Changing a nanobody against a bacterial HTH hxlR-type domain-containing protein

The target was a bacterial HTH hxlR-type domain-containing protein.

Target sequence: MEEKKSKKVSVKFMVEDIIGCKWSISILDLLNHGICRPGAMRREIDGLTTKVLNERLKKLLRYKIVIKHEYDEVPPRVEYKFTEFGTKFLRIVNEIQALQLEINPKEE

Starting nanobody: QLQLVESGGGLVQAGGSMRLSCAASGSISNSKMGWHRQAPGKQRELVAAILLERTYYDDSVKGRFTISRDNTKNTVYLQMNSLKVEDTAVYYCARLSLYNAKADYWGQGTQVTVSS

Predicted complex (target, then binder):
């Protein structure tokens, strides 16, 4: 068994990395509103491909912001959900966006 | 999907007050919510918005309108005081994209008419 490497990535780095990726905030927003299945997420965001969605979700998994639930069904059902850490991370993103609201709510 | 239903509109005399309500079919506690209005012959414009404890108001309504919400009732409010004829419009509740001010969902709207 290979030794498990400790991955201690700062929250500051996570914020920088996630905010810099197109649609990451949109995906977090969808999760926050109960849209948990990849197919449904893709349908909600124009221009989002399956490849890009999977890359964004893989990053969120790596940062332990979300977890993946696979249900033993035919066909298999996959859902993503926030971890406890992920819920706290979303609050940070929301505070940034709330501060932006005070400055310029029409900023894209 | 999220549904938004506005209520509370109607006819009011200038100088009067009115409170609009927007009932959401799901949780809005972590959502950016807004009120827009559309006057006859004009484009729909953002009037007020709220995210967490922070609010935004258009300059035309600042000091007269107050946006608030009750997360236990999944309801957003717009208290409108010192109403002017220029405030006459259809008022729409919206859930705004977290990233910008564009709306993801709209309500059906409620008419507010301010008479002189």

Every structure and ranking below came from computer prediction, with nothing measured at the bench.

The first variant, Y56I in the binder's CDR2, ranked worse than the starting design (numbering is sequential along each chain, not an antibody scheme). Y56 had rested against target L101 and P105, and with isoleucine the nanobody could not be placed reliably. A side chain that branches close to the backbone may fit poorly here, though there were no trustworthy new contacts to check that against.

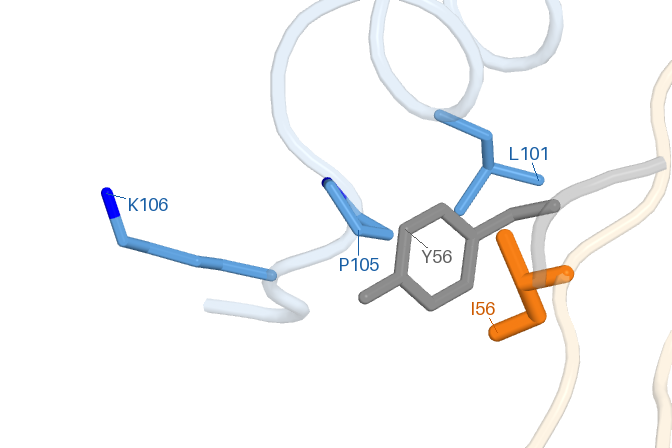
Y56I near target L101, P105 and K106, with the old side chain in gray, the new one in orange and target residues in blue. The close-ups each come from a single predicted structure, whose polar contacts are dashed; the text follows the consensus of the predictions, so the two can differ.

Changing R54S and Y56S together left the ranking about the same. Binder R54 had lain against target A98, L99 and E102, forming a salt bridge with E102. Serine replaced that bridge with hydrogen bonds to E102 and the backbone of A98, while binder S56 still touched target L101 and P105. The small side chains apparently covered for the large ones, and the starting design remained the current lead.

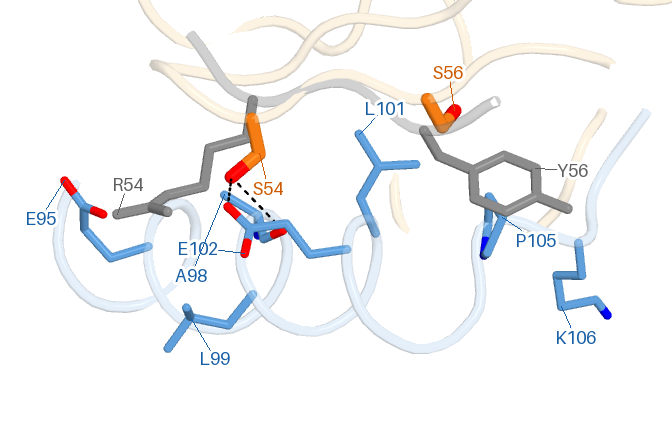
R54S and Y56S beside target A98, L99, L101, E102 and P105.

R54S paired with S97A in CDR3 ranked better and became the current lead. Binder S54 again hydrogen-bonded to target E102 and the A98 backbone, and binder L52 gained contact with A98. Binder position 97 only grazed target D29, whether serine or alanine. This variant alone could not show which change mattered, and both were carried forward.

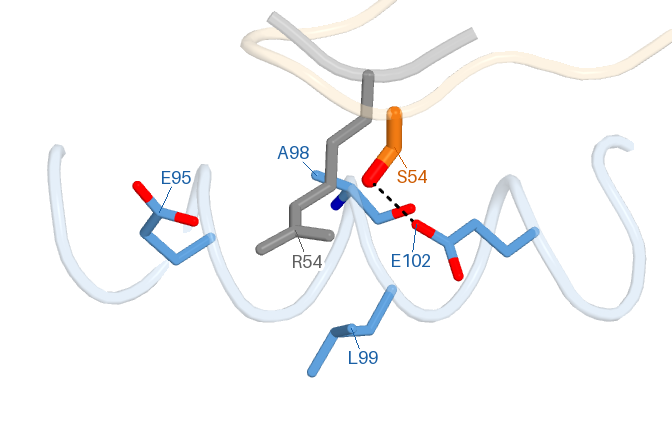
R54S with target E95, A98, L99 and E102.

N30R in CDR1 ranked level with the current lead and was not kept. Binder N30 had only brushed target N32 and N94, whereas arginine settled against N32 and made a backbone hydrogen bond to it. Elsewhere, binder Y99 lost contact with target E108. The gain and loss may have cancelled, or both may have mattered little.

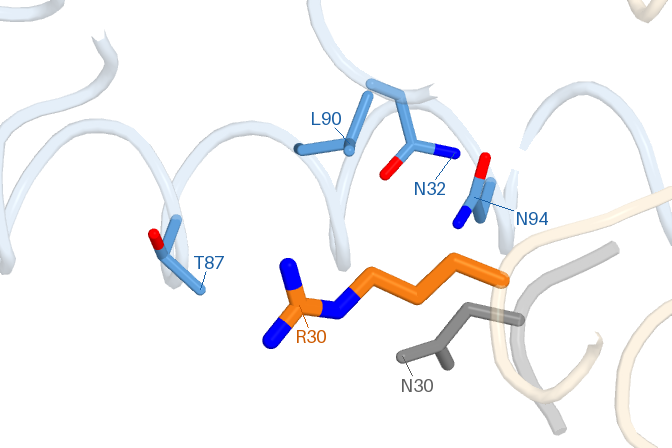
N30R near target N32, T87, L90 and N94.

With L51W in CDR2, the design ranked far worse. Binder L51 had sat against target Q97 and A98, and the tryptophan variant gave no dependable arrangement of the two proteins. An alanine on a helix lets a partner approach closely, so the likely problem was a large, rigid ring in a space suited to leucine.

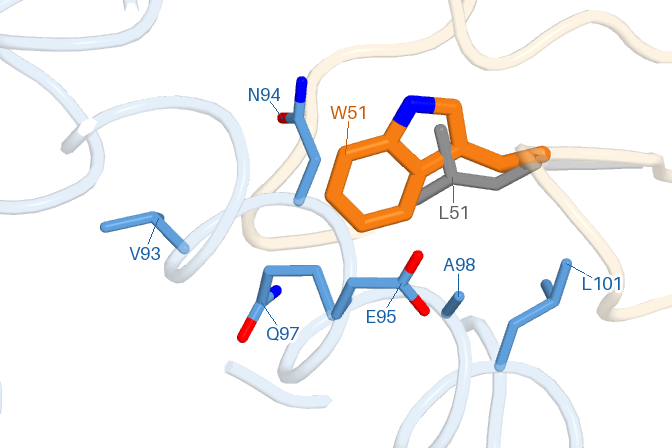
L51W laid onto the earlier design's pose, with target N94, Q97, A98 and L101.

R95L in CDR3 made no real difference to the ranking, so the current lead stood. Binder R95 had both touched target H33 and hydrogen-bonded to it. Leucine kept the contact without the bond, which suggests that a nonpolar surface against the histidine ring was enough and that the positive charge was dispensable.

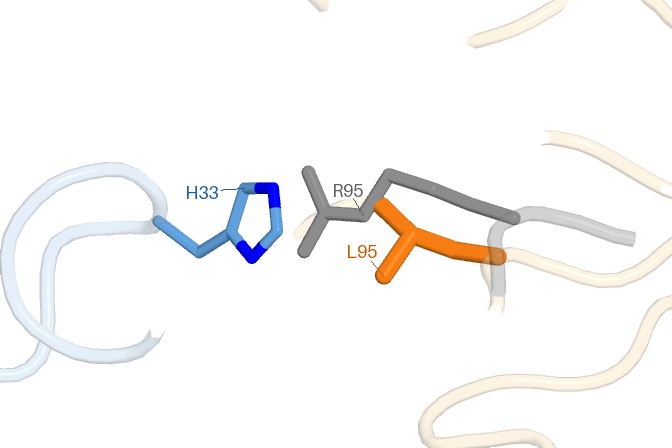
R95L next to target H33.

Y56S on its own ranked about the same and was left behind. Serine still met target L101 and P105, but the nanobody shifted. Binder Y99 left target E108 for D29 and L30, making a backbone hydrogen bond to D29. Binder L46 came off target P105, and binder D104 moved away from the like charge of target D29. The even result may therefore have hidden several offsetting effects.

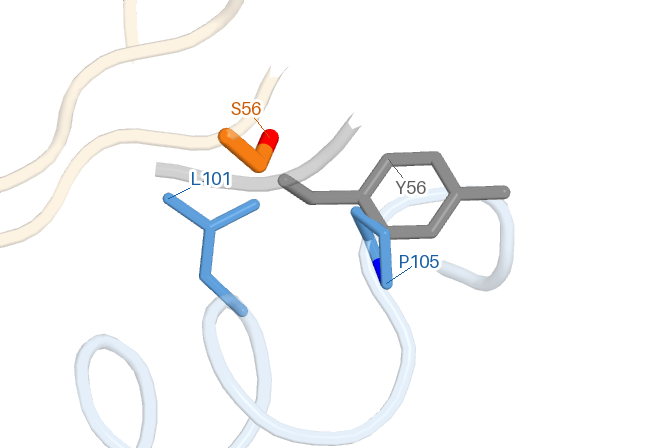
Y56S beside target L101 and P105.

The variant carrying L51R and A101V ranked far worse. In the current lead, binder L51 lay against target Q97 and A98, and binder A101 shared a backbone-to-backbone hydrogen bond with target P105. After the changes, no reliable complex was predicted. Burying a charge at position 51 could have been costly, and valine could have distorted CDR3, but the two effects were not separated.

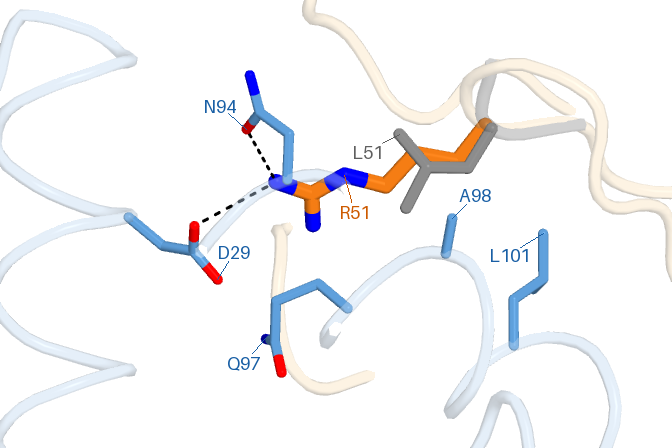
L51R with target D29, N94, Q97, A98 and L101.

L98P in CDR3 ranked worse. Binder L98 had contacted target I25, D29 and Q97, with backbone hydrogen bonds to the last two. Proline touched only target D29 and H33 and made neither bond, and binder R95 also lost its hydrogen bond to H33. Proline has no backbone NH and restricts the shape of a loop, so it probably spoiled both the backbone geometry and the side-chain fit.

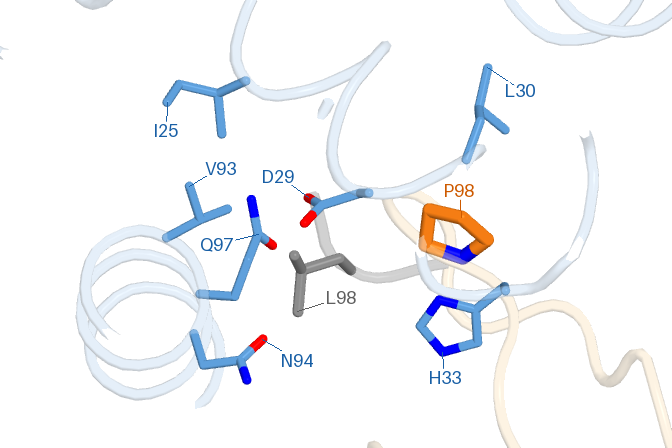
L98P among target I25, D29, H33 and Q97.

After N30A, the ranking was essentially unchanged, as was the current lead. Alanine skimmed target N32 and N94 just as asparagine had, and binder Y99 again lost target E108. Since both a long, charged residue and a very small one were tolerated, the side chain at binder position 30 seemed to contribute little.

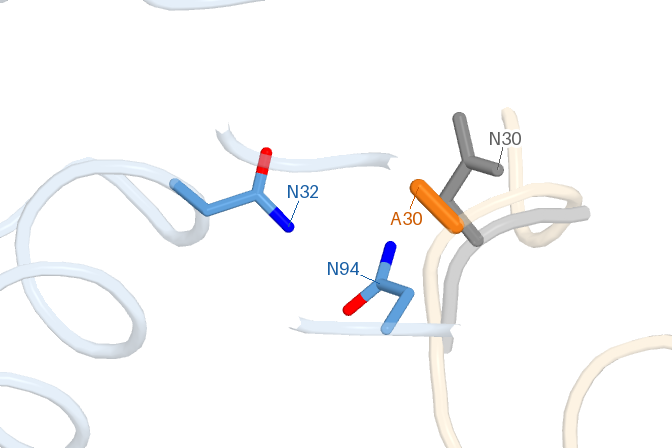
N30A near target N32 and N94.

D104T in CDR3 ranked better and joined R54S and S97A in the current lead. Binder D104 had placed its negative charge close to that of target D29. Threonine made no consistent contact with the target, so the benefit most likely came from removing repulsion. A change can improve a predicted interface without adding an interaction.

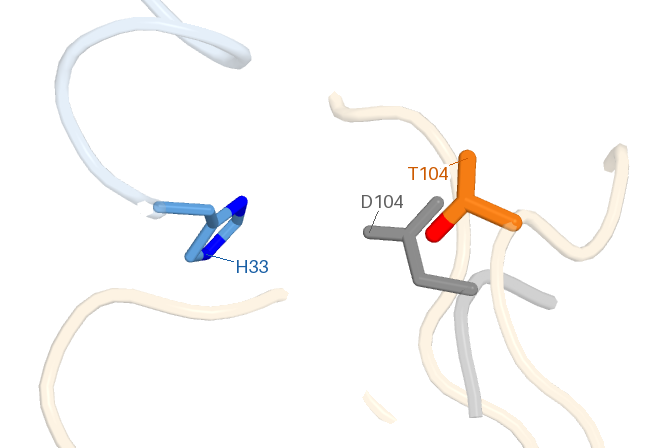
D104T shown with target H33.

R95H ranked worse than this new lead. Like arginine, the binder's histidine touched target H33 and hydrogen-bonded to it, so the contacts did not explain the drop. Loss of charge was an unconvincing reason, given that leucine had been tolerated. Perhaps a rigid, polar ring fitted less comfortably than either flexible chain.

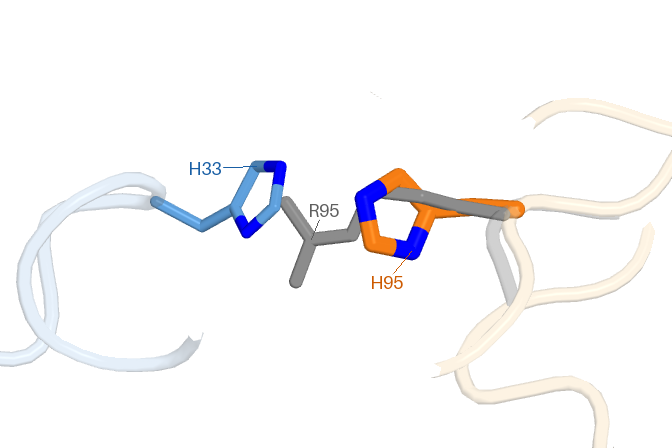
R95H next to target H33.

Restoring arginine with S54R gave about the same ranking, and serine stayed. The binder exchanged its hydrogen bonds to target E102 and the A98 backbone for the original E102 salt bridge and contact with target L99. The two arrangements appeared interchangeable, which suggested that R54S had not driven the earlier gain.

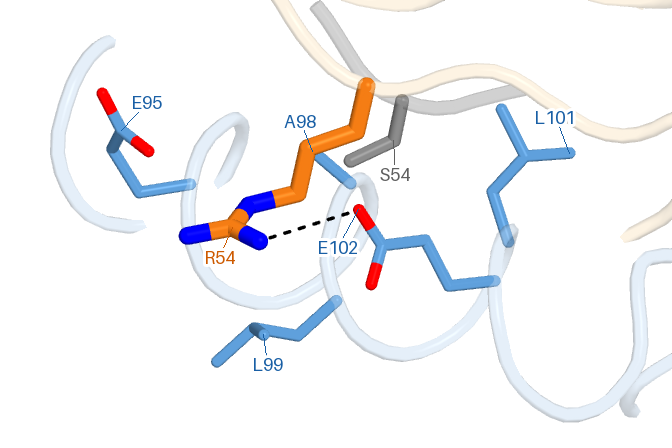
S54R with target A98, L99, L101 and E102.

S54G ranked far worse. Binder S54 had touched and hydrogen-bonded to target A98 and E102, and with glycine the nanobody's position became uncertain. Serine and arginine could each engage the glutamate, whereas glycine has no side chain to do so. Its extra backbone freedom may also have loosened CDR2.

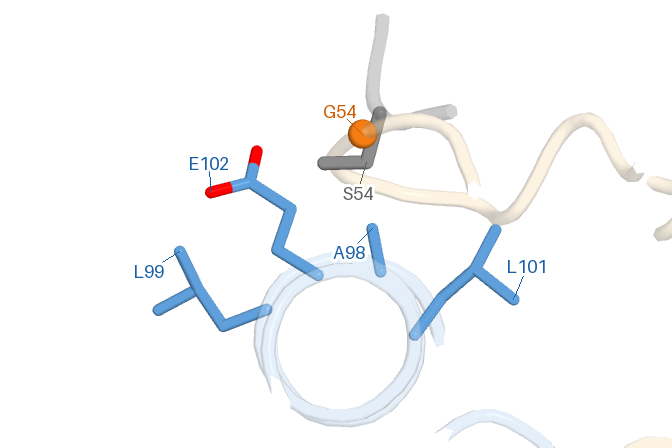
S54G laid onto the earlier design's pose, with target A98, L99, L101 and E102.

Together, S54D and Y56R ranked far worse. Binder S54 had engaged target A98 and E102, and binder Y56 had covered target L101 and P105, but the variant yielded no credible placement. Aspartate would be expected to repel E102, and arginine would bring a charge to a nonpolar patch. Either or both could have been responsible.

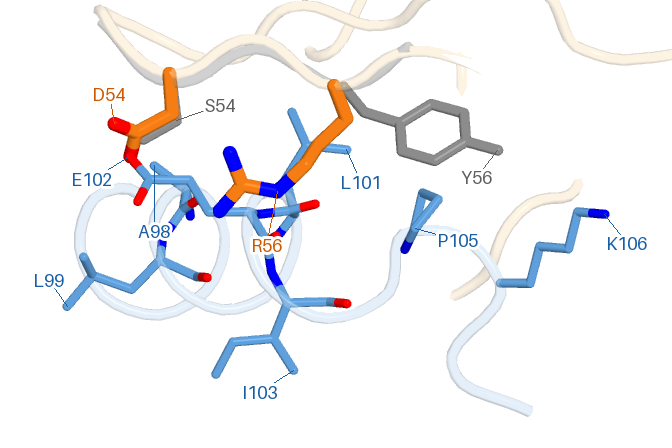
S54D and Y56R laid onto the earlier design's pose, with target A98, L101, E102, P105 and K106.

The reversal A97S ranked worse, so alanine stayed. Both residues made only glancing contact with target D29, but with serine the neighbouring binder L98 lost its contact with target I25. Alongside the neutral reversal at position 54, this pointed to S97A as the useful half of the earlier pair. Alanine may have acted indirectly, favoring a loop shape that seated L98.

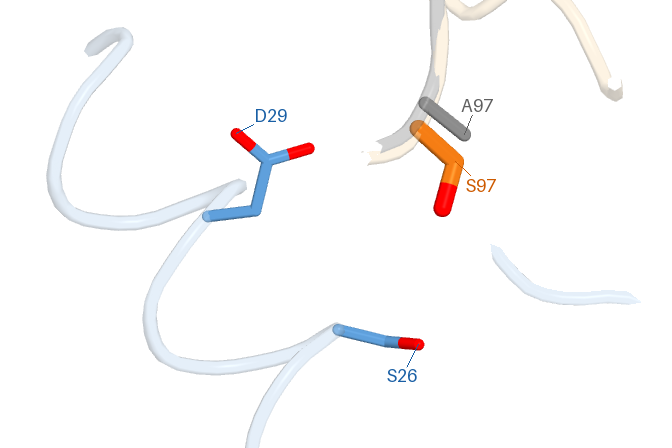
A97S near target S26 and D29.

A49F in CDR2 ranked far worse. Phenylalanine touched target L101 as alanine had, but contacts changed across the interface. Binder S31 lost its hydrogen bond to target H33, and binder L46 and S54 no longer lay against target P105 and E102, respectively. New hydrogen bonds from binder N30 to target N94 and from binder Y105 to the target H33 backbone evidently did not compensate. The bulky ring probably levered the nanobody out of its close fit.

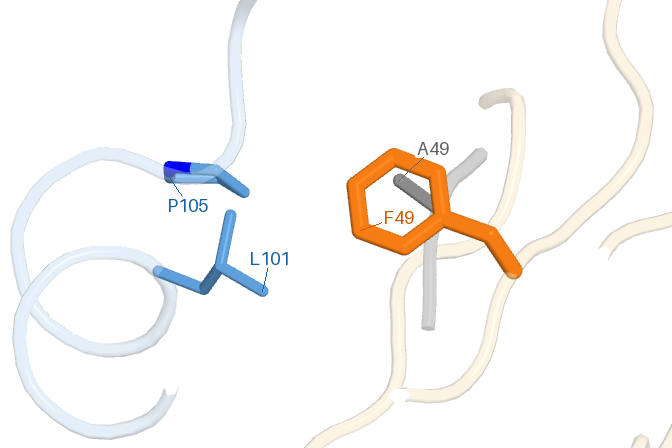
A49F beside target L101 and P105.

Combining Y56S with Y99F produced a variant that ranked worse. Binder S56 retained target L101 and P105, while binder F99 kept target I25 but lost S26. Binder L98 also came off I25, and binder L46 and A101 lost their links to P105. In exchange, binder D58 formed a salt bridge with target K106 and binder N100 reached target E108. The missing hydroxyl at position 99 was a reasonable suspect, since Y56S had been neutral in an earlier lead, but Y99F was never tried alone.

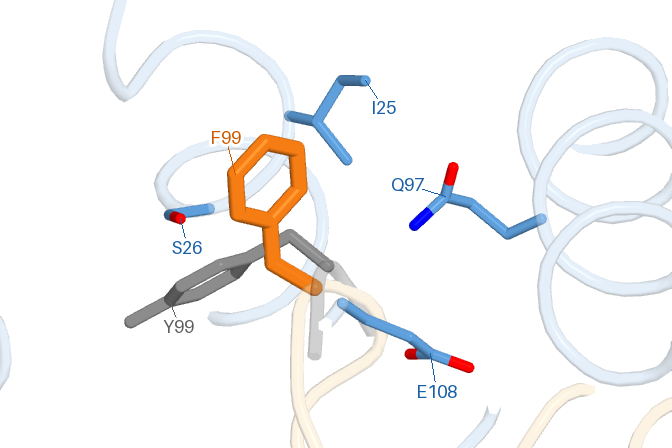
Y99F with target I25, S26, Q97 and E108.

A101N in CDR3 ranked better and became the current lead. Binder A101 had made a backbone hydrogen bond with target P105, whereas asparagine hydrogen-bonded to target N104. Binder Y56 also moved its contact from P105 to N104, and binder L46 let go of P105. An amide can both donate and accept hydrogen bonds, which plausibly suited this polar spot just beyond the target's helix.

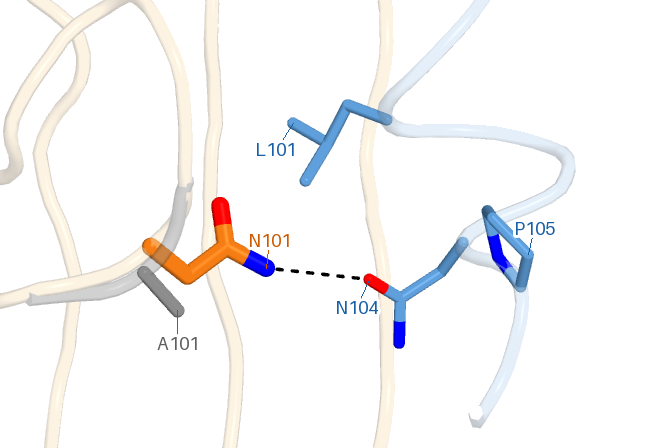
Binder change A101N near target L101, N104 and P105.

That variant was the best overall. It carried R54S, S97A, A101N and D104T, ranked far better than the starting design, and had a confidently predicted interface.

Final nanobody: QLQLVESGGGLVQAGGSMRLSCAASGSISNSKMGWHRQAPGKQRELVAAILLESTYYDDSVKGRFTISRDNTKNTVYLQMNSLKVEDTAVYYCARLALYNNKATYWGQGTQVTVSS

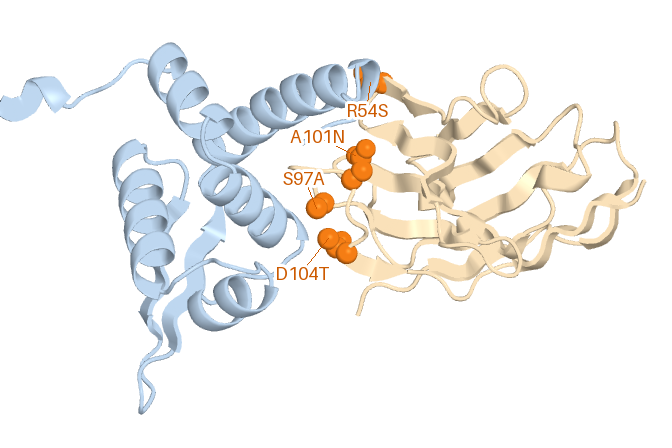
The final complex, with the target in pale blue, the binder in pale orange and side chains that differ from the start as orange spheres.

Taken together, the predictions favored a close fit between CDR2 and the target helix running through N94 to E102. That meant a small residue at binder position 49 against target L101, and a medium-sized nonpolar one at position 51 against target Q97 and A98, with binder L52 alongside. Binder position 54 did best with a side chain able to engage target E102, either serine or arginine. Position 56 accepted tyrosine or serine in earlier leads, and its tyrosine hydrogen-bonded to target N104 in the final model.

In CDR3, the predictions favored alanine at 97 and leucine at 98, which reached target I25 while its backbone bonded to target D29 and Q97. They also favored asparagine at 101 facing target N104, an uncharged threonine at 104, and arginine or leucine at 95 against target H33. In the final model, binder Y99 lay against target K22 and I25, binder K102 formed a salt bridge with target D46, and binder S31 in CDR1 hydrogen-bonded to target H33, though none of these was changed on its own. Binder position 30 was permissive.

For predicted binding, the things to avoid in the nanobody were bulky aromatics at 49 or 51, glycine at 54, isoleucine at 56, histidine at 95, serine at 97, proline at 98 and a negative charge near target D29. Arginine at 51 or 56, aspartate at 54, phenylalanine at 99 and valine at 101 also deserved caution, although each ranked worse only as part of a pair.